# Mutating a nanobody against a Caenispirillum glyoxalase-like protein

The target was a glyoxalase-like domain-containing protein from Caenispirillum.

Target sequence: MHVLKSWVRVFCDTKAAEDVIDFYRGLTGGELTLSYGYKERRVRMAGISSPNLSVMVVAGDAAARKPFESVRLTLEVDDLAAVEKAFTYIGGEVLERAEGALFVRHPDGTLAEYVRHGGSAKAAVPAAAADQDGGGAS

Starting nanobody, numbered sequentially: DVQLQASGGGSVQAGGSLRLSCVASQNVYTFFSVGWYRQVPGSQRERVALISDVFTDYAGSVEGRFTISRDNAKNSIYLQMNNLKPEDSAVYYCRAQGRRSYWGQGTQVTVSS

Modelled complex:
């Protein structure tokens, strides 16, 4: 079990999402490498990757995104089940399970979203694609 | 790389309609979002319409008159423009937000009074 990628989260309205993505792409020199969403919650995620800073843009109207705003990190992992098993040793409290994701409280109180790399078509997709029902993580 | 080709511009009288088309080299729902922008000489490019799988947004000046849509079978993005006004005259560009920002070539829309 390994954390493969980590993302600092930033939050914006849906109509600002394009400008925010453009800003972080320009700031980091990176590319959008991960895109997914929580359709029923009307929130969309765009991960901008670079060697020194990776940023997850969380886009939705204010009411829709508010439950997500306390989550500080997105962590891409190779195996969600292995991560959950490791919590029995290292600490960590699963607060909610979604398809292809866990929402977790770390022992220091940090809230994080864990997503599976490449295993589910829903959680990890190529950055060039906005995925309706889950493309691969690659 | 992603290629976008916009078409459907032309001249119409005020009150008329046009439909802009943009053909992508890949399925359009695989982008984070797709949209239409316009630019008049001397001004910055402005967003006209945006669509993703969870939201659609329009500039206030076109809301109720313009409709953005996607056609998965044709890898295409459309902008239906109804009740056109002279102030809608501009070069229109389609955009796809994927790994990078991809832009089509512009198509001119001219609305005469």
């Amino acid at each position: 079990m390994h954390v493969l990628k980590s993302w600092v989260r930033v939050f914006c309205d849906t109509k600002a999402a394009e400008d925010v993505i453009d800003f972080y792409r320009g700031l980091t020199g990176g590319e959008l490498t991960l895109s997914y969403g929580y359709k029923e919650r009307r929130v969309r995620m765009a991960g901008i990757s670079s060697p020194n800073l990776s940023v997850m843009v969380v886009a939705g109207d204010a009411a829709a995104r508010k439950p997500f705003e306390s989550v500080r990190l997105t962590l891409e992992v190779d195996d969600l089940a292995a991560v959950e098993k490791a919590f029995t040793y290292i600490g960590g409290e699963v607060l909610e399970r979604a398809e292809g994701a866990l929402f977790v409280r770390h022992p220091d109180g940090t809230l994080a979203e864990y997503v599976r790399h490449g295993g589910s078509a829903k959680a990890a997709v190529p950055a060039a694609a906005a995925d309706q029902d889950g493309g691969g993580a690659s | 790389d992603v290629q976008l080709q916009a078409s459907g511009g032309g001249s119409v009288q005020a009150g008329g309609s046009l439909r802009l088309s943009c053909v992508a080299s890949q399925n359009v729902y695989t982008f984070f979002s797709v949209g239409w922008y316009r630019q008049v000489p001397g001004s910055q490019r402005e967003r006209v319409a945006l669509i993703s799988d969870v939201f659609t947004d329009y500039a206030g000046s076109v809301e109720g008159r313009f409709t953005i849509s996607r056609d998965n079978a044709k890898n295409s993005i459309y902008l239906q423009m109804n009740n056109l006004k002279p102030e809608d005259s501009a070069v229109y560009y389609c955009r796809a937000q994927g790994r990078r920002s991809y832009w089509g070539q512009g198509t001119q829309v001219t609305v005469s009074s």

Nothing here was measured: all structures and binding effects are computational predictions.

## CDR3 beside the target's Arg25

For binding to the target, R100Y was predicted to be harmful. The binder's Arg100 had only grazed the target's Arg25 and Glu31, and the mutant had no reliable pose. Losing a positive charge near Glu31 may have mattered, though such faint contacts explain little.

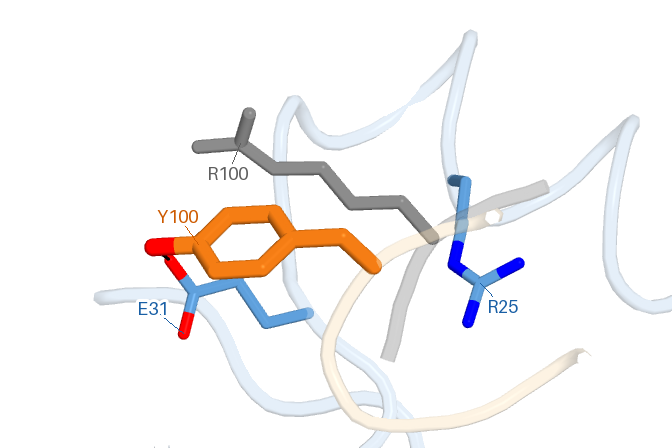
R100Y near the target's Arg25 and Glu31, with the old side chain gray, the new one orange and target residues blue. Only one of the repeated predictions is pictured each time, with dashes for its possible hydrogen bonds; the description keeps to bonds found in a majority of the models.

Mutant G98A showed diminished binding in the prediction. The backbone of Gly98 had hydrogen-bonded to the target's Arg25, and with alanine no dependable placement emerged. Glycine can adopt backbone angles that strain other residues, which this loop may need.

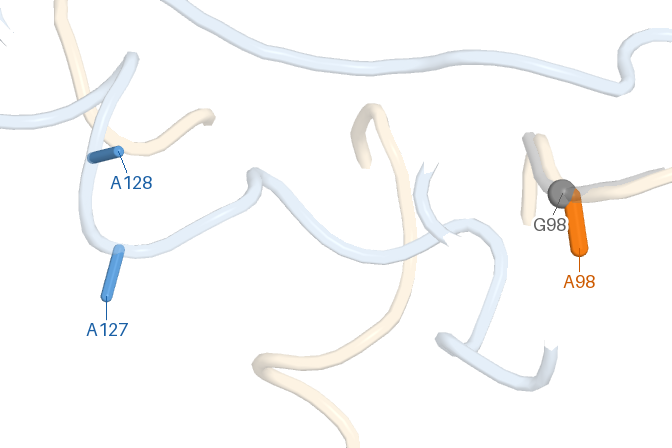
G98A, with the target's Ala127 and Ala128.

## CDR1 and CDR2 around the target's Glu18

S33I was expected to lower affinity for the target. Ser33 in CDR1 had hydrogen-bonded to the target's Glu18, whereas the mutant's position was uncertain. Isoleucine is bulkier and has no hydroxyl to offer a carboxylate, so it probably suited the site poorly.

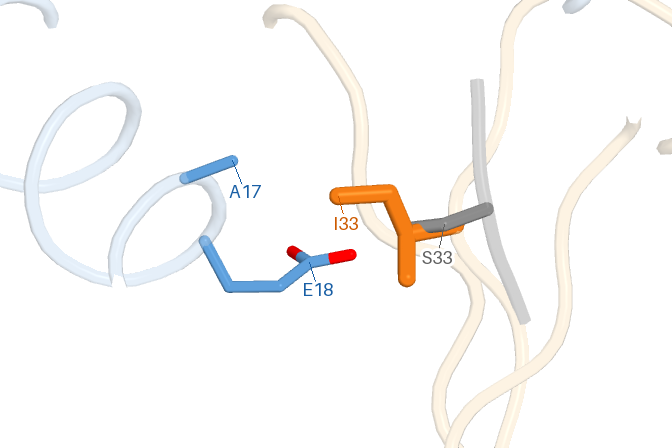
S33I laid onto the earlier pose, beside the target's Ala17 and Glu18.

In terms of predicted binding, L50Y was an improvement, and it became the working design. Leu50 in CDR2 had rested against the target's Glu18. Tyrosine kept that contact and added a hydrogen bond to the backbone of Thr14, a plausible source of the gain. The binder also shifted, bringing its Phe32 against the target's Leu32 and its Val54 against Arg42, while its Asp53 lost a salt bridge to Arg44.

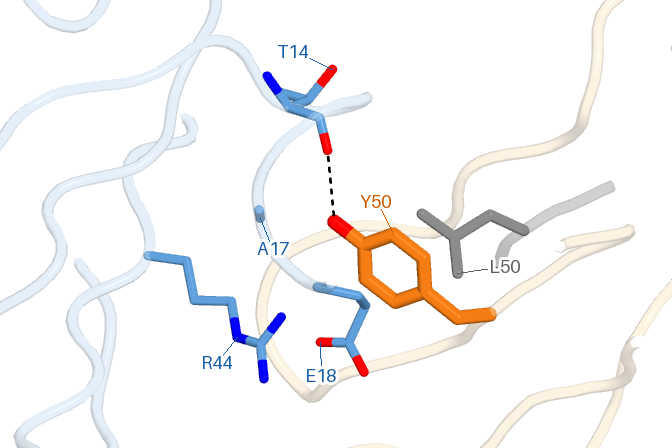
L50Y among the target's Thr14, Ala17, Glu18 and Arg44.

For binding, the neighboring mutation I51V was predicted to be very harmful. Ile51 had no persistent contact with the target, yet removing a methyl group left no trustworthy pose. The contacts do not explain this, although Ile51 might support CDR2 from within.

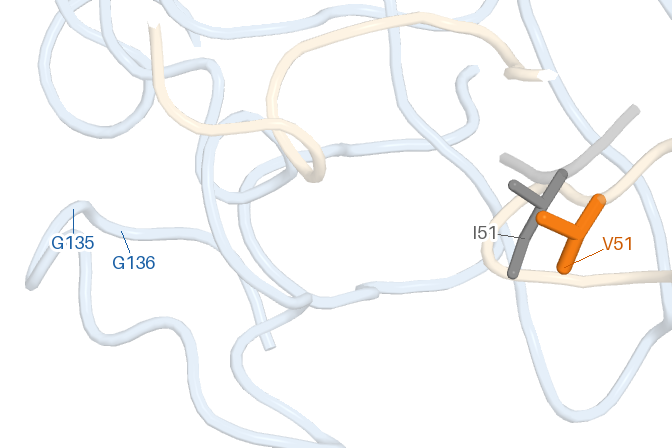
I51V, with the target's Gly135 and Gly136.

## The target's acidic helix and nearby surface

Mutant R95K had sharply diminished predicted binding. Arg95 in CDR3 had formed salt bridges with the target's Glu18 and Asp22, which lie a helical turn apart. Lysine kept the charge but could not be docked convincingly. Arginine's longer reach and broad guanidinium group may be needed to engage both acids.

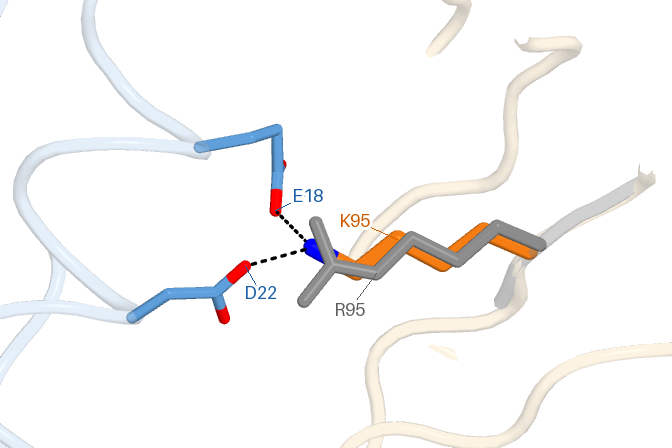
R95K beside the target's Glu18 and Asp22.

F55S in CDR2 was expected to lower affinity. The ring of Phe55 had lain against the target's Thr14, Arg42, Arg44 and Ala59, while serine reached only Thr14. As the binder moved, its Tyr50 lost the hydrogen bond to Thr14, and its Arg47 and Asp57 lost salt bridges to Asp19 and Lys15, respectively. The ring probably helped to seat this side of the interface.

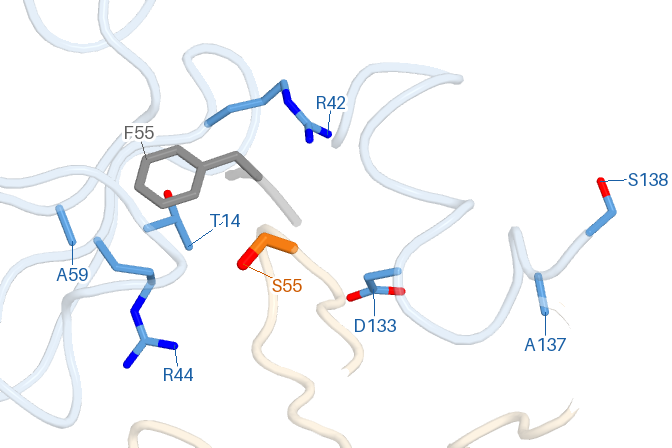
F55S, with target residues including Thr14, Arg42, Arg44 and Ala59.

In terms of modelled binding, Q97N was a step forward, and it joined L50Y in the working design. Gln97 in CDR3 had hydrogen-bonded to the target's Glu18, Asp22 and Arg25. Asparagine gave up Asp22 but kept the other bonds and nestled against Glu18, while a shift brought the binder's Phe32 onto the target's Met45. The shorter amide may have allowed a closer fit.

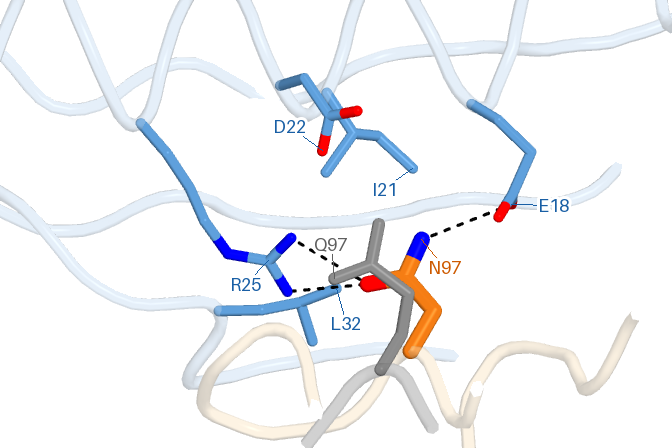
Q97N among the target's Glu18, Ile21, Asp22, Arg25 and Leu32.

## CDR1 at the rim and at Glu18

For binding, Y29M was predicted to be inconsequential, and Tyr29 stayed. Neither side chain touched the target consistently. The pose moved and the binder's Phe32 left the target's Met45, at no apparent cost.

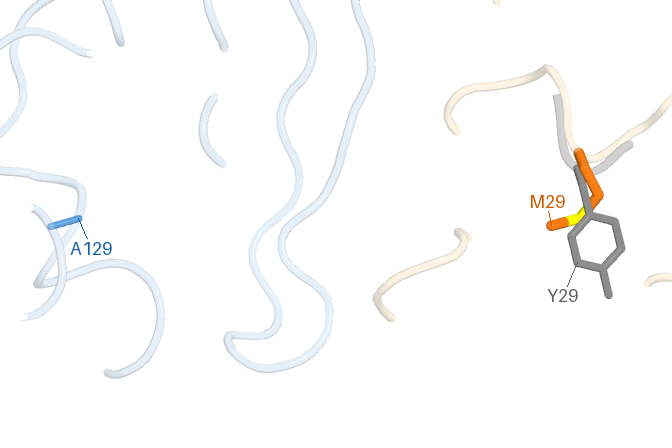
Y29M, with the target's Ala129.

Mutant S33K showed greatly diminished binding in the model. The hydrogen bond from Ser33 to the target's Glu18 gave way to a complex with no credible pose. Lysine could in principle pair with glutamate, but it may be too long for a site that the binder's Arg95 already serves.

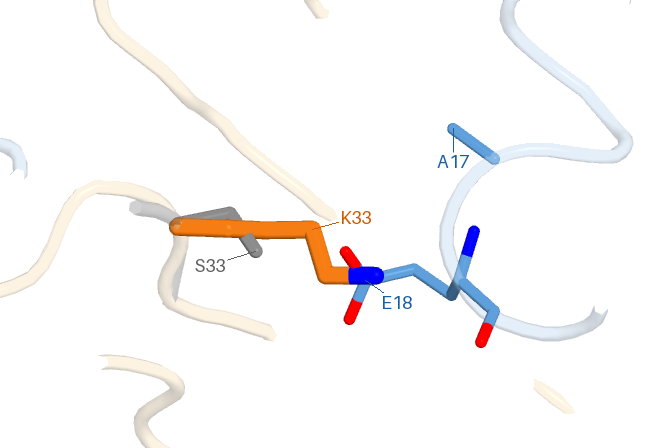
S33K laid onto the earlier pose, beside the target's Ala17 and Glu18.

Y29F was expected to lower affinity. Like tyrosine, phenylalanine made no lasting target contact. The binder shifted, however, and its Phe32 left Met45, its Arg47 left Glu18, and its Tyr50 lost the bond to Thr14. Why is unclear, since methionine also lacked the hydroxyl and was tolerated.

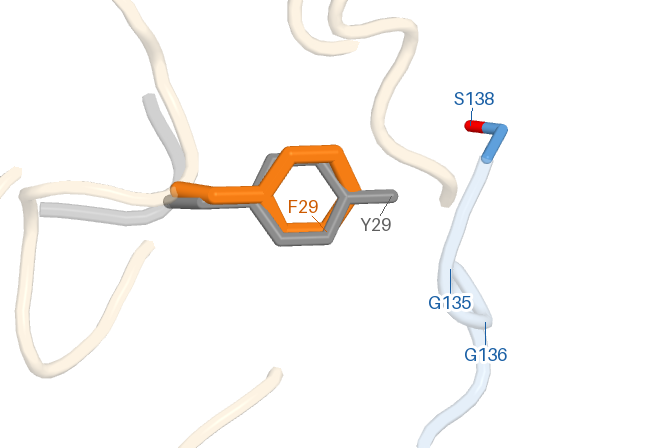
Y29F with the old binder laid onto the new pose, and the target's Gly135, Gly136 and Ser138.

## The target's helix from Thr14 to Arg25

In terms of computed binding, D57R was a step backward from the working design. Asp57 in CDR2 had made a salt bridge with the target's Lys15. Arginine still touched Lys15, but replacing an opposite charge with a like one was the probable cost. The binder's Phe32 also lost Met45, and its Val54 lost Lys39.

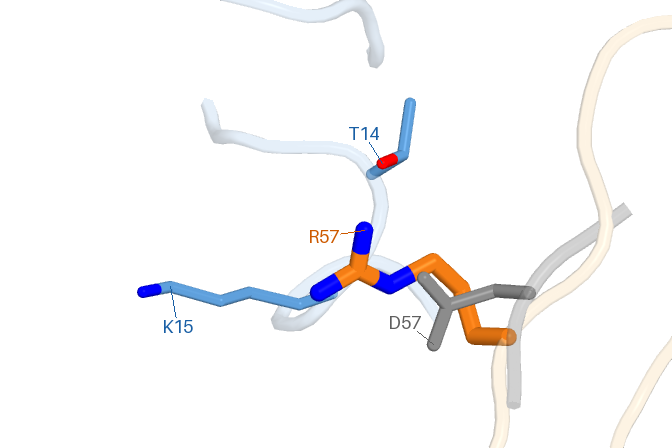
D57R beside the target's Thr14 and Lys15.

For binding, S33N was predicted to be harmful. Asparagine retained serine's hydrogen bond to the target's Glu18 and also pressed against it. In the shifted pose, the binder's Tyr37 and Arg47 gained polar contacts with Glu18 and its Asp53 paired with Arg44, but Tyr50 came off Glu18 and Phe55 off Ala59. Every replacement for Ser33 was larger and fared worse, suggesting that space was tight.

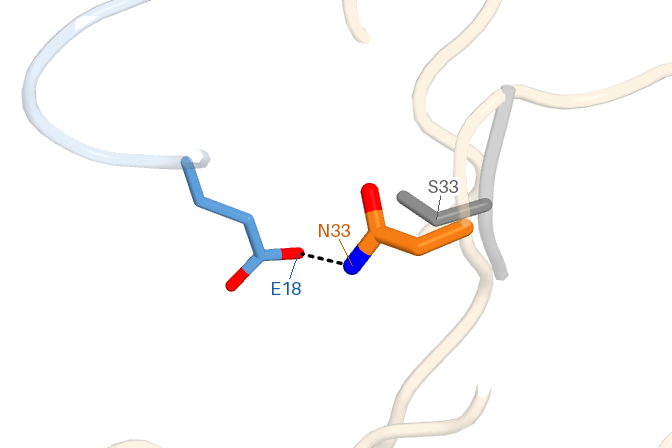
S33N beside the target's Glu18.

Mutant N97R had steeply diminished predicted binding. Asn97 had linked the target's Glu18 and Arg25 through hydrogen bonds, and arginine yielded no believable pose. A small neutral amide can serve both charges, whereas a long cation would probably crowd the site and repel Arg25.

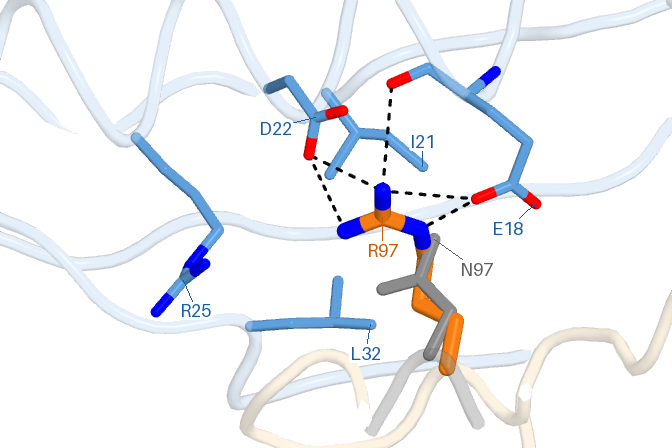
N97R among the target's Glu18, Ile21, Asp22, Arg25 and Leu32.

## The target's Arg44 and the interface edge

F55H was expected to lower affinity substantially. Phe55 had covered the target's Thr14, Arg44 and Ala59, but histidine touched only Thr14. The binder moved, losing the hydrogen bonds from Tyr50 to Thr14 and from Asn97 to Glu18. Together with the serine mutant, this suggested a need for a large nonpolar ring.

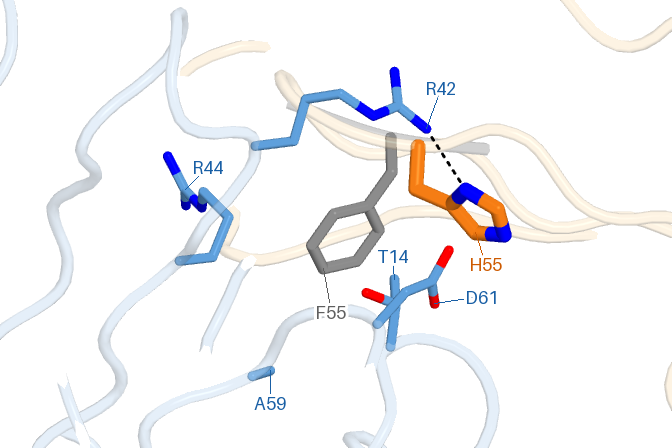
F55H, with target residues including Thr14, Arg42, Arg44 and Ala59.

In terms of predicted binding, S52N improved on the working design and was carried forward. Ser52 in CDR2 had scarcely reached the target's Arg44, while the longer asparagine lay against it. The pose adjusted, adding contacts from the binder's Val54 to Gly37 and from its Asp57 to Thr14. Filling a gap beside Arg44 may have seated the loop better.

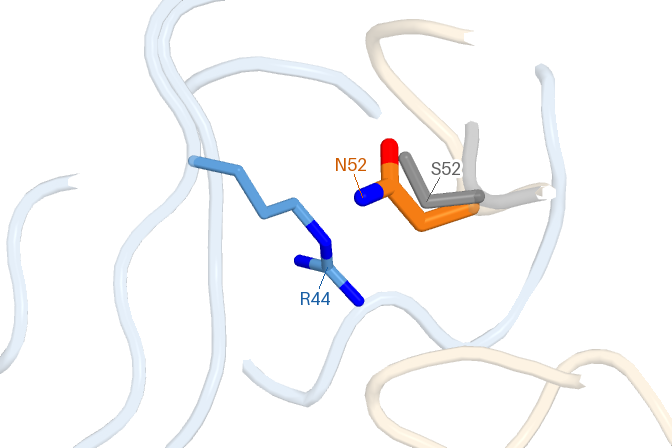
S52N beside the target's Arg44.

For binding, N27S in CDR1 was predicted to be inconsequential, so Asn27 remained. Asparagine had just brushed the target's Gln132, and serine made no stable contact. The binder's Tyr37 gained a hydrogen bond to Glu18 without evident benefit.

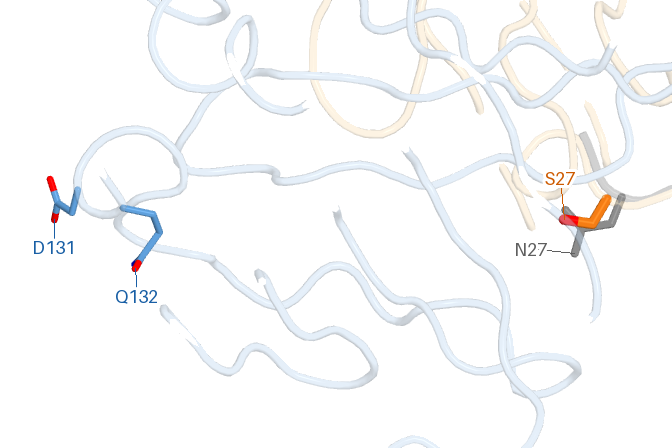
N27S near the target's Asp131 and Gln132.

## What this target wants from a binder

The best design carried L50Y/S52N/Q97N. It was predicted to bind far better than the starting nanobody, with moderate confidence in the modelled interface.

Final sequence: DVQLQASGGGSVQAGGSLRLSCVASQNVYTFFSVGWYRQVPGSQRERVAYINDVFTDYAGSVEGRFTISRDNAKNSIYLQMNNLKPEDSAVYYCRANGRRSYWGQGTQVTVSS

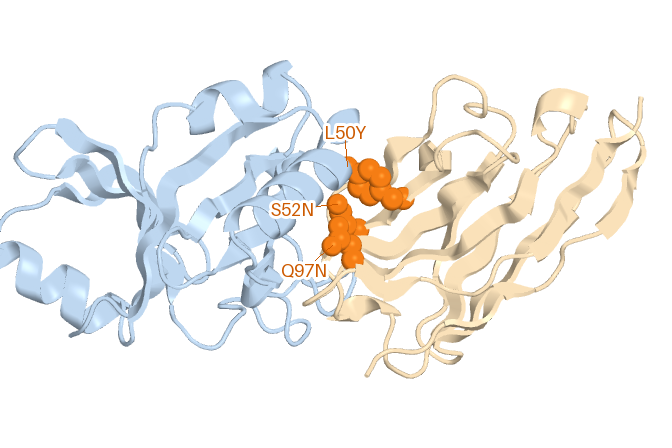
The final complex, with the target pale blue, the binder pale orange and the mutated side chains as orange spheres.

The predictions favor well-sized polar partners for the target's helix. In the binder, that means a small serine at 33 for Glu18, arginine at 95 for Glu18 and Asp22, and a short amide at 97 between Glu18 and Arg25. Tyrosine at 50 reaches the backbone of Thr14, and an acid at 57 complements Lys15.

Against the target's strands, they favor phenylalanine at binder position 55 and asparagine at 52, both touching Arg44. The binder's Phe32 and Val54 also packed broadly there, and its Arg99 paired with Glu31, though these positions were never varied.

The predictions argue against larger residues at 33, arginine at 57 or 97, lysine at 95, and smaller polar residues at 55. They also favor keeping the binder's Gly98, Arg100 and Ile51, where even a position with little or no side-chain contact proved sensitive to mutation.